# Fitting a minibinder to the loops of a bacterial transposase

A site built mostly from loops poses a mixed chemical problem: a binder has to cover oily side chains while accommodating the charges and exposed backbone between them. The target here, a bacterial IS200/IS605 family transposase, presented just such a surface to a 67-residue minibinder.

Target sequence: MREPYTQLYVHLVWATWDRLPLITPKLEPRIYAAIAEKCREHKCLPIAIGGTEDHTHLLTRFHTTTAIATLVKEVKGSSSHLVTHAIMPGAFFKWQGAYGAFTIRKSEVPTVKAYIENQKQHHAENRLFPELEEVFVQDEE

Starting binder: QEKLDVMSMSPKEQEEFMNFLKDLAKQYDPEVDEDDEDAVFDVIDRFLRKRKLRSKLDEFQKRMAAQ

Co-folded model of the target and the binder:
């Protein structure tokens, strides 16, 4: 099969269950490493991973044979399993089932990468790109 | 609004939290397999609106604070 020319960049965002603050500073680097490794196993190139205690952003280049839903399921599953079975056996760590996925133009990759890598500062200063924070529409009562 | 800090709980308290969630799920789907954690969370997410879930989590948090 000949190799296609592609510029397939996707920004993925997902939260911990009920946005509980489960991603501690001790867990974060291990969680991000597991996500990056899983991306590579699925022929995707992770460009940036970041977030806060209650959500994660991933900017990655996609291979044409990898479904977005499959990659998301795999990165969530691998990272949660690492926490609950290796790092802190028996601990509560659960991802929310929903996620956001946004196509990114190649020219925007450096801007989105910087946004992801500075997530904690952006949230602390309320300097957010609202569309890149959408996981699902919540009903407020 | 302060969220429940599960990661600062002891292992026993985290188990109590998971048992609380299992019991909550069974109130809405008595046939849920509580040993299947994905099924438990699917029931909670499907049947509980954000406000009702928040109220239930607040009840749990108050119980843990009283221990």
């Amino acid at each position: 099969m000949r190799e296609p020319y592609t510029q397939l960049y996707v920004h993925l965002v997902w939260a911990t269950w009920d946005r509980l603050p489960l991603i501690t500073p001790k867990l974060e680097p291990r969680i991000y490493a597991a996500i990056a490794e899983k991306c590579r196993e699925h022929k995707c190139l992770p460009i940036a991973i970041g977030g806060t205690e209650d959500h994660t952003h991933l900017l990655t280049r996609f291979h044409t044979t990898t479904a977005i839903a499959t990659l998301v399921k795999e990165v969530k599953g691998s990272s949660s399993h690492l926490v609950t079975h290796a790092i802190m056996p028996g601990a509560f760590f659960k991802w929310q089932g929903a996620y956001g996925a946004f196509t990114i133009r190649k020219s925007e990759v450096p801007t989105v990468k910087a946004y992801i890598e500075n997530q904690k500062q952006h949230h602390a200063e309320n300097r957010l790109f609202p569309e890149l924070e959408e996981v699902f529409v919540q009903d407020e009562e | 609004q302060e969220k429940l800090d599960v990661m600062s709980m002891s292992p026993k308290e985290q188990e109590e939290f998971m048992n609380f969630l299992k019991d909550l799920a069974k109130q809405y789907d008595p046939e849920v397999d509580e040993d299947d954690e994905d099924a438990v969370f699917d029931v909670i997410d499907r049947f509980l609106r954000k406000r009702k879930l928040r109220s239930k989590l607040d009840e749990f948090q108050k119980r843990m604070a009283a221990q």

Nothing was measured in the lab; all structures and binding effects are computational predictions.

Initially, the binder's N-terminal loop and three helices lay against target Trp17, Phe92 and their neighbors, with salt bridges to target Asp18 and Lys94. Each variant was made from, and compared with, the best design so far, called the template. Residues belong to the binder unless identified as the target's.

## Ile44Phe + Asp45Glu + Arg54Glu

On helix 2, Ile44 grazed target Trp17 and Asp45 hydrogen-bonded to target Trp17 and Gln96. Arg54 on helix 3 paired with target Asp18. The variant underperformed in silico and could not be placed reliably. Putting glutamate opposite an aspartate may have turned attraction into repulsion.

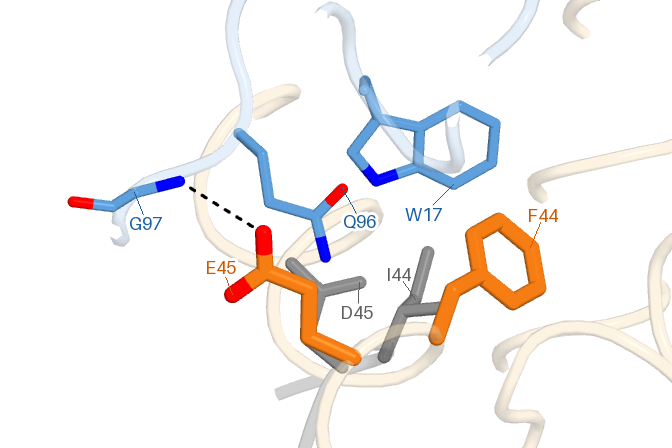
Asp45Glu and Ile44Phe, with old side chains gray, new ones orange, and target Trp17, Gln96 and Gly97 blue. These views use one predicted model apiece and draw its polar contacts as dashes; only those that persist from model to model count as bonds in the text.

## Leu4Trp + Lys50Gln

Both loop residues were peripheral: Leu4 brushed target Leu20 and Pro21, and Lys50 target Asp139 and Glu140. The calculation disfavored the pair, leaving no dependable structure to explain why.

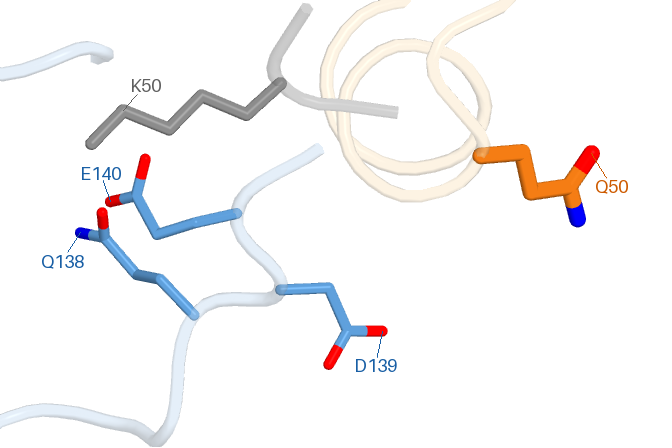
Lys50Gln overlaid on the template's pose, near target Gln138, Asp139 and Glu140.

## Val6Ile + Pro11Leu

Val6, in the N-terminal loop, rested against target Leu22 and Phe92, while Pro11 on helix 1 had no consistent partner. A large predicted gain made this the new template. Ile6 kept only target Phe92, and Leu11 reached target Ala91. The added nonpolar contact may have helped, though neither mutation was tested alone.

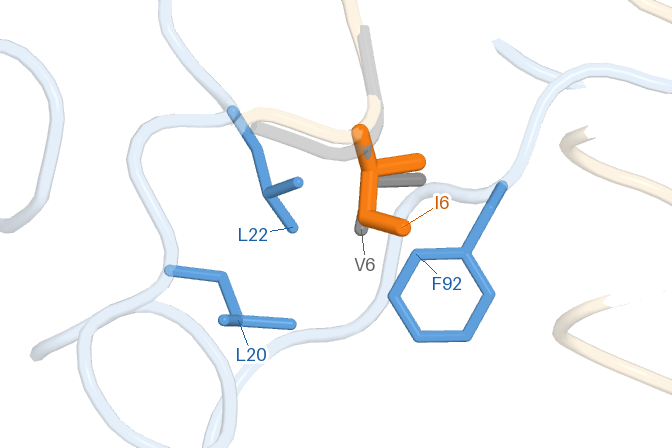
Val6Ile beside target Leu20, Leu22 and Phe92.

## Leu21Val + Asp45Leu

Leu21 on helix 1 spanned target Trp17 and Phe92, and Asp45 hydrogen-bonded to that tryptophan. The result was a large predicted loss, with an uncertain pose. Valine may be too short to span both rings, and a leucine side chain cannot hydrogen-bond.

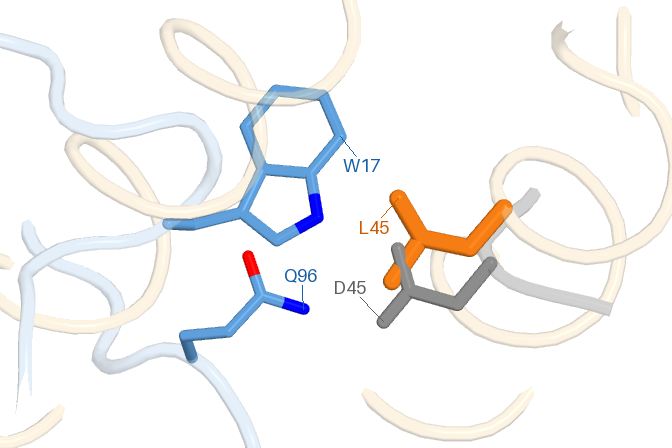
Asp45Leu overlaid on the template's pose, near target Trp17 and Gln96.

## Met7Gly + Arg51Ile

Loop residue Met7 nestled among target Leu22, Thr24 and Met88; Arg51 on helix 3 skimmed target Glu141. This variant was strongly disfavored by the calculation, and no clear binding mode emerged. Glycine probably left the methionine's patch uncovered and loosened the loop.

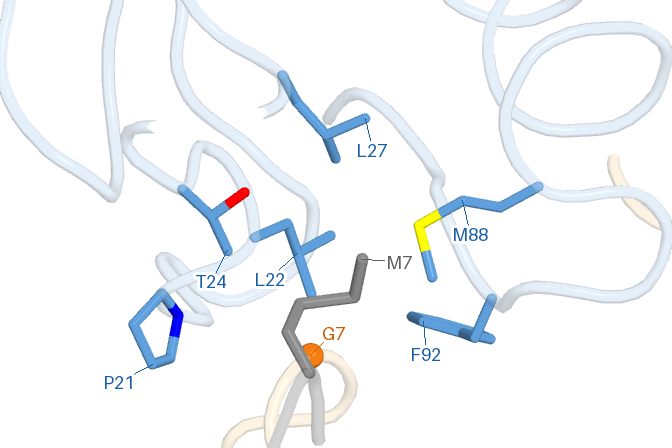
Met7Gly overlaid on the template's pose, near target Leu22, Thr24 and Met88.

## Glu2Pro + Gln61Tyr

Neither Glu2 in the N-terminal loop nor Gln61 on helix 3 touched the target consistently. The pair outperformed the template in silico and was carried forward. Tyr61 hydrogen-bonded to target Asp18 and leaned on target Leu20, while Leu57 replaced Leu53 against target Trp17. Tyrosine's hydroxyl and ring plausibly suit this half-polar, half-oily edge.

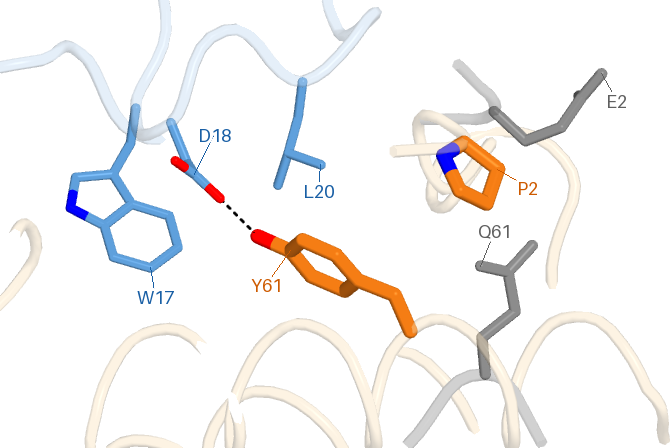
Gln61Tyr and Glu2Pro, shown with target Trp17, Asp18 and Leu20.

## Phe17Leu + Tyr61Phe

Phe17 on helix 1 touched target Leu20 and Phe92, and Tyr61 engaged target Asp18 and Leu20. Trimming both was computed to be highly unfavorable. Leu17 retained only target Phe92, Phe61 shifted to target Trp17, and Met7 left target Leu22 and Met88. Thinner packing and the missing hydroxyl likely both mattered.

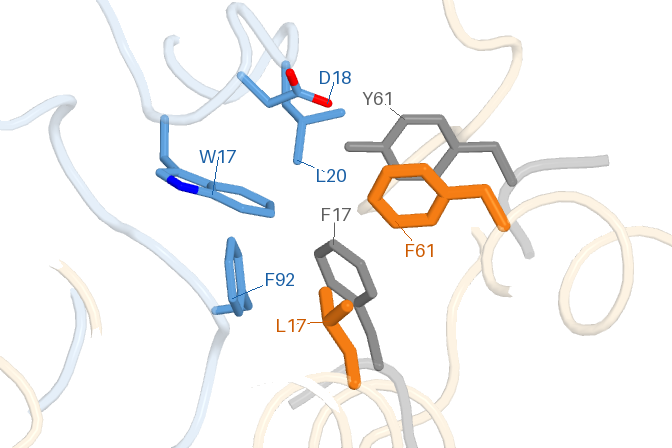
Tyr61Phe and Phe17Leu with target Trp17, Asp18, Leu20 and Phe92.

## Met18Phe + Arg49Met

Met18 on helix 1 lay against target Phe92, and loop residue Arg49 against target Phe136. A predicted loss followed. Neither replacement held a steady contact; perhaps a rigid ring could not settle where flexible Met18 had.

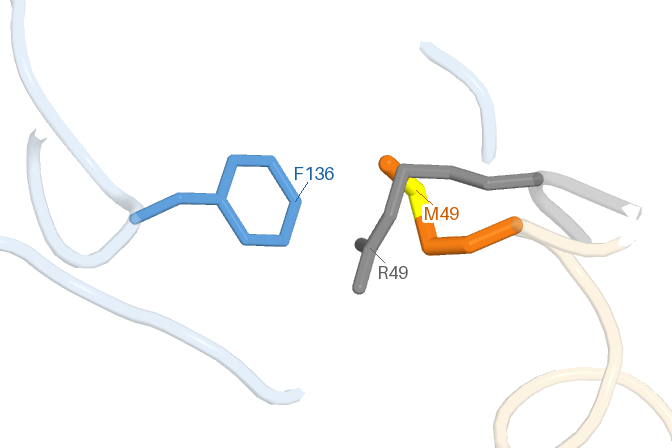
Arg49Met near target Phe136.

## Leu11Phe + Asp45Thr + Arg49Lys

Leu11, Asp45 and Arg49 contacted target Ala91, Trp17 and Phe136, respectively. The variant underperformed badly in silico. Thr45 hydrogen-bonded to target Trp17 and Gln96, but Phe11 and Lys49 found no lasting partners, and Leu21 lost target Phe92. Disrupted packing along helix 1 is one possible cause.

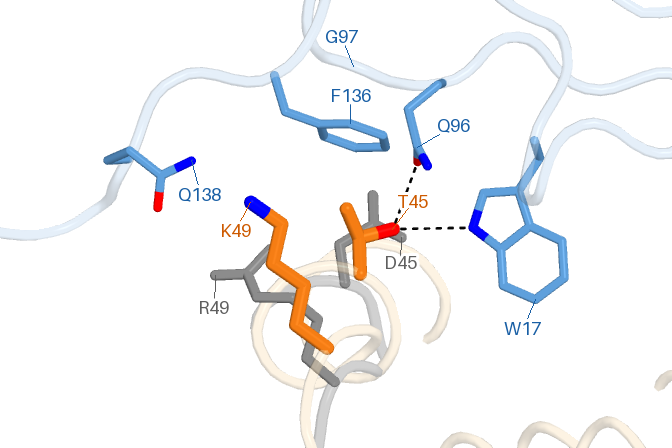
Arg49Lys and Asp45Thr with target Trp17, Gln96 and Phe136.

## Glu13Arg + Asp23Asn + Ile44Leu

Glu13 and Asp23 on helix 1 made no persistent target contacts, whereas Ile44 pressed against target Trp17. The calculation favored this variant, which became the template. Leu44 stayed on the tryptophan, joined by Leu48. Asp45 gained a hydrogen bond to the backbone of target Gly97, and Arg49 paired with target Glu140, although Asp38 lost its salt bridge to target Lys94. Helix 2 may have seated better, but no single mutation can take the credit.

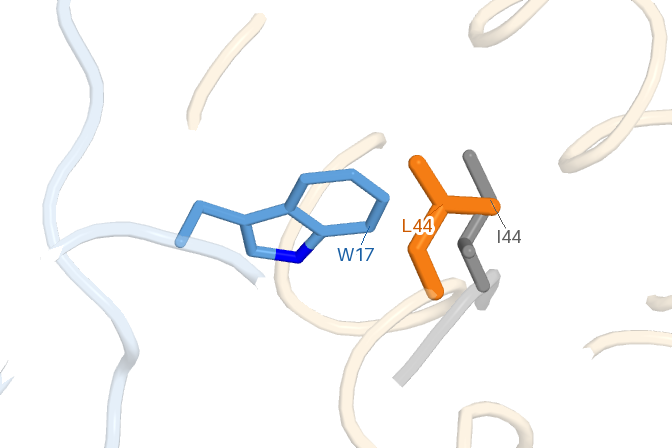
Ile44Leu beside target Trp17.

## Phe41Trp + Tyr61Arg

Phe41 on helix 2 sat among target Trp17, Phe92 and Lys94, while Tyr61 met target Asp18 and Leu20. The predicted loss was large and the binder's placement unresolved. Extra bulk in the center and a missing ring at the edge could both have contributed.

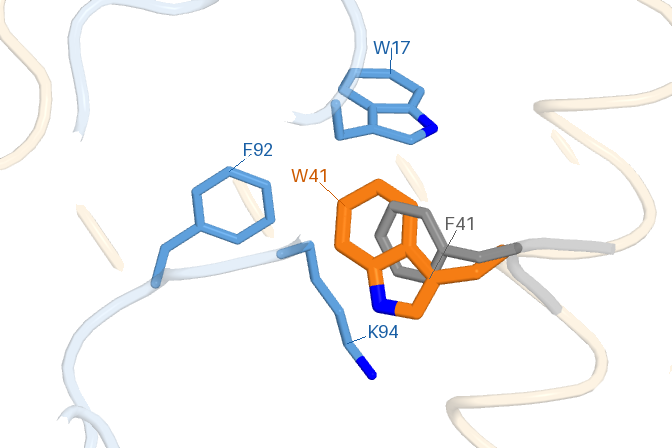
Phe41Trp among target Trp17, Phe92 and Lys94.

## Phe41Trp + Lys50Tyr

The same central mutation came with one at Lys50, which only brushed target Glu140. This combination was computed to be unfavorable. Trp41 kept phenylalanine's partners and Tyr50 reached target Glu141, but Gln14 lost target Ala91 and Arg49 its salt bridge. The larger ring may have nudged the binder, though the contacts offer no clear explanation.

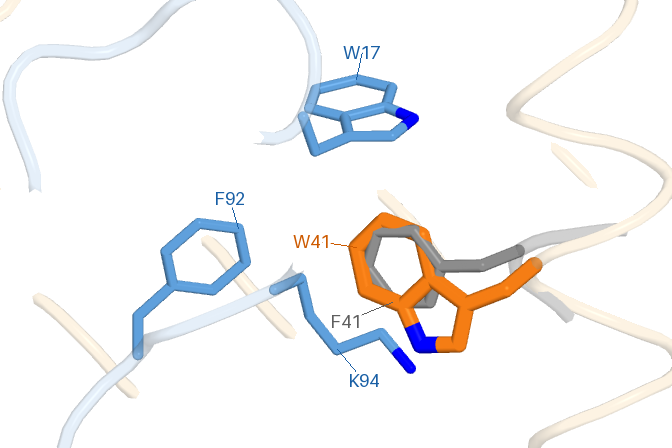
Phe41Trp in this variant, with target Trp17, Phe92 and Lys94.

## Leu4His + Gln14Asn

Leu4 lightly touched target Leu20 and Pro21. Gln14 on helix 1 rested on target Ala91 and hydrogen-bonded to the backbone of target Phe92. The calculation strongly disfavored the changes. His4 remained peripheral, Asn14 bonded to the backbone of target Gly90 instead, and Met7 lost target Thr24 and Met88. The shorter amide may have pulled this region out of register.

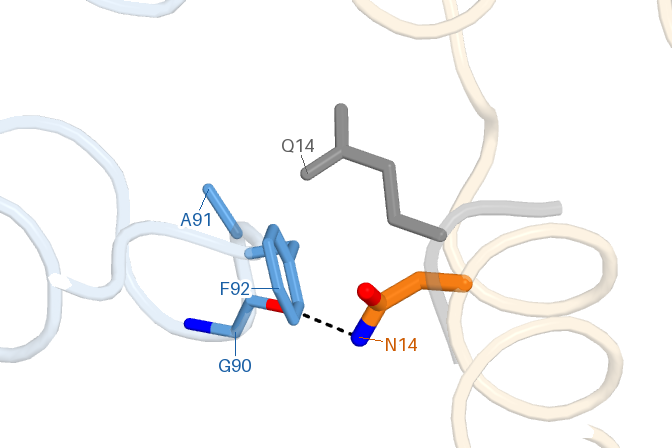
Gln14Asn beside target Gly90, Ala91 and Phe92.

## Met7Ile + Glu37Asp

Met7 covered target Leu22, Thr24 and Met88, and Glu37 on helix 2 lay along target Lys94 in a salt bridge. Predicted binding was essentially unchanged, so the template stayed. Ile7 still reached target Leu22 and Met88, and Asp37 kept the charge pair, apparently enough despite some lost contacts.

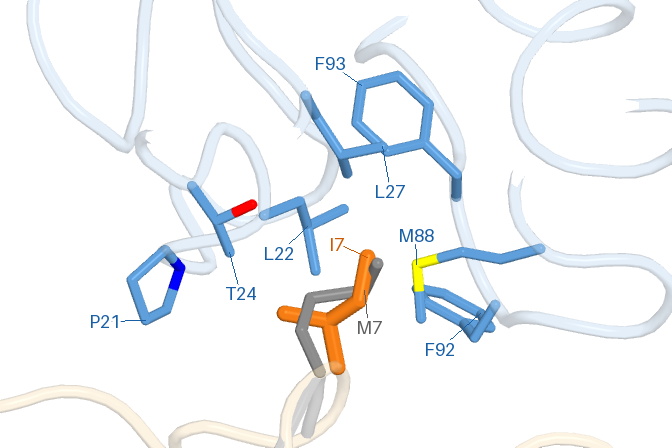
Met7Ile near target Leu22, Thr24 and Met88.

## Leu21Asp + Asp45Leu

Leu21 touched target Trp17 and Phe92, while Asp45 hydrogen-bonded to target Trp17 and Gly97. The pair brought a large predicted loss and no trustworthy pose. Burying a charge between aromatic rings while removing hydrogen bonds was probably costly.

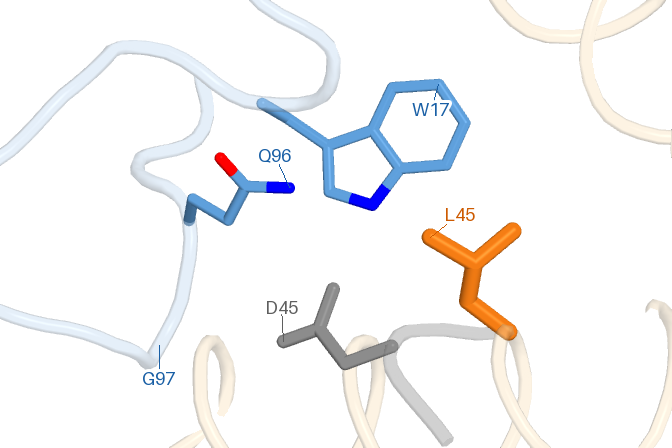
Asp45Leu with target Trp17, Gln96 and Gly97.

## Phe17Met + Phe41Tyr

Both phenylalanines contacted target Phe92, with Phe17 also on target Leu20 and Phe41 on target Trp17 and Lys94. Replacing them was computed to be very unfavorable, and the complex was poorly defined. This cluster may depend on phenylalanine's flat, wholly nonpolar ring.

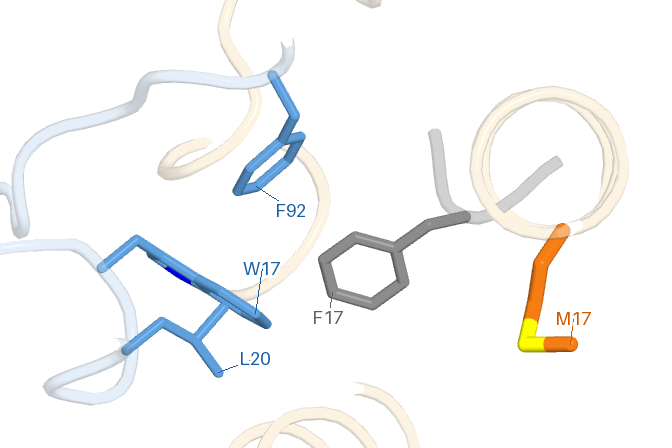
Phe17Met overlaid on the template's pose, near target Trp17, Leu20 and Phe92.

## Asp45Glu + Arg49Gln

Asp45 bonded to target Trp17 and Gly97, and Arg49 engaged target Gln138 and Glu140. The variant roughly tied with the template in silico and was not adopted. Glu45 kept the backbone bond to target Gly97 and lay against target Trp17 and Gln96, while Gln49 disengaged. The arginine's salt bridge therefore seemed dispensable here.

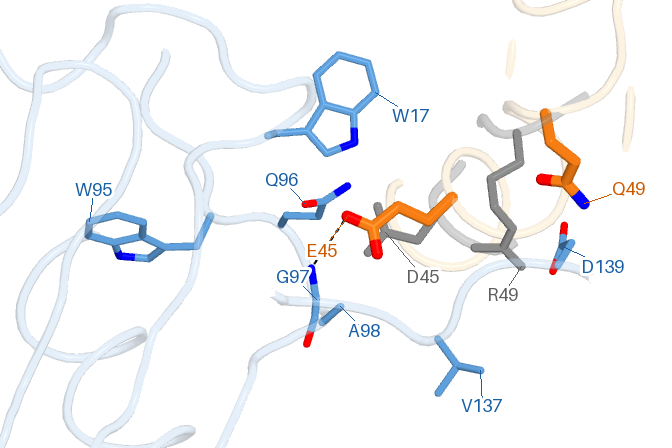
Asp45Glu and Arg49Gln with target Trp17, Gln96, Gly97 and Asp139.

## Ile6Val + Asp45Val

Ile6 rested on target Phe92, and Asp45 supplied hydrogen bonds to target Trp17 and Gly97. These mutations were disfavored by the calculation. Val6 touched target Leu20, Leu22 and Phe92, but Val45 made only glancing contacts, suggesting that the lost hydrogen bonds mattered.

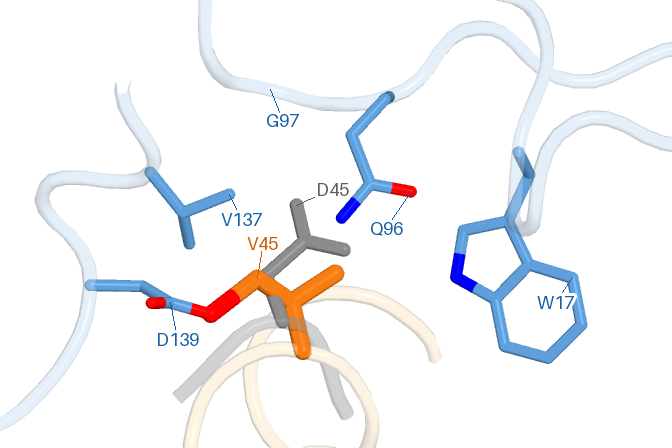
Asp45Val near target Trp17, Gln96, Gly97 and Val137.

## What this target wants from a binder

The best design combined Val6Ile + Pro11Leu, Glu2Pro + Gln61Tyr and Glu13Arg + Asp23Asn + Ile44Leu. It showed a large predicted gain over the start, with a confidently modelled interface.

Final binder: QPKLDIMSMSLKRQEEFMNFLKNLAKQYDPEVDEDDEDAVFDVLDRFLRKRKLRSKLDEFYKRMAAQ

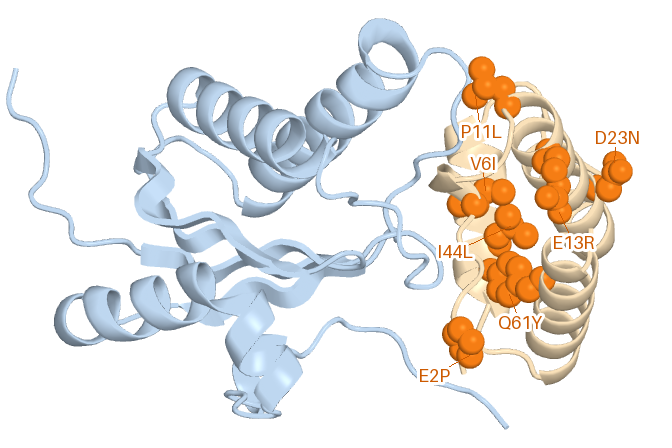
The final complex, with the target pale blue, the binder pale orange and side chains changed from the start as orange spheres.

The predictions favor a closely fitted nonpolar cover over target Trp17 and Phe92. Phe17, Met18, Leu21 and Phe41 formed its center, supported by Ile6, Leu44, Leu48 and Leu57. Beside it, they favor leucine at position 11 and a sizeable hydrophobic side chain, methionine or isoleucine, at position 7.

Around that core, they favor polar groups with the right reach: Gln14 for the backbone of target Phe92, aspartate or glutamate at 45 for the backbone of target Gly97, Tyr61 and Arg54 for target Asp18, and an acid at 37 for target Lys94.

The calculations argue against shrinking or charging the core, enlarging Phe41, putting glycine at 7, making 45 nonpolar or replacing Tyr61. Because mutations always came in groups, each of these preferences remains an inference.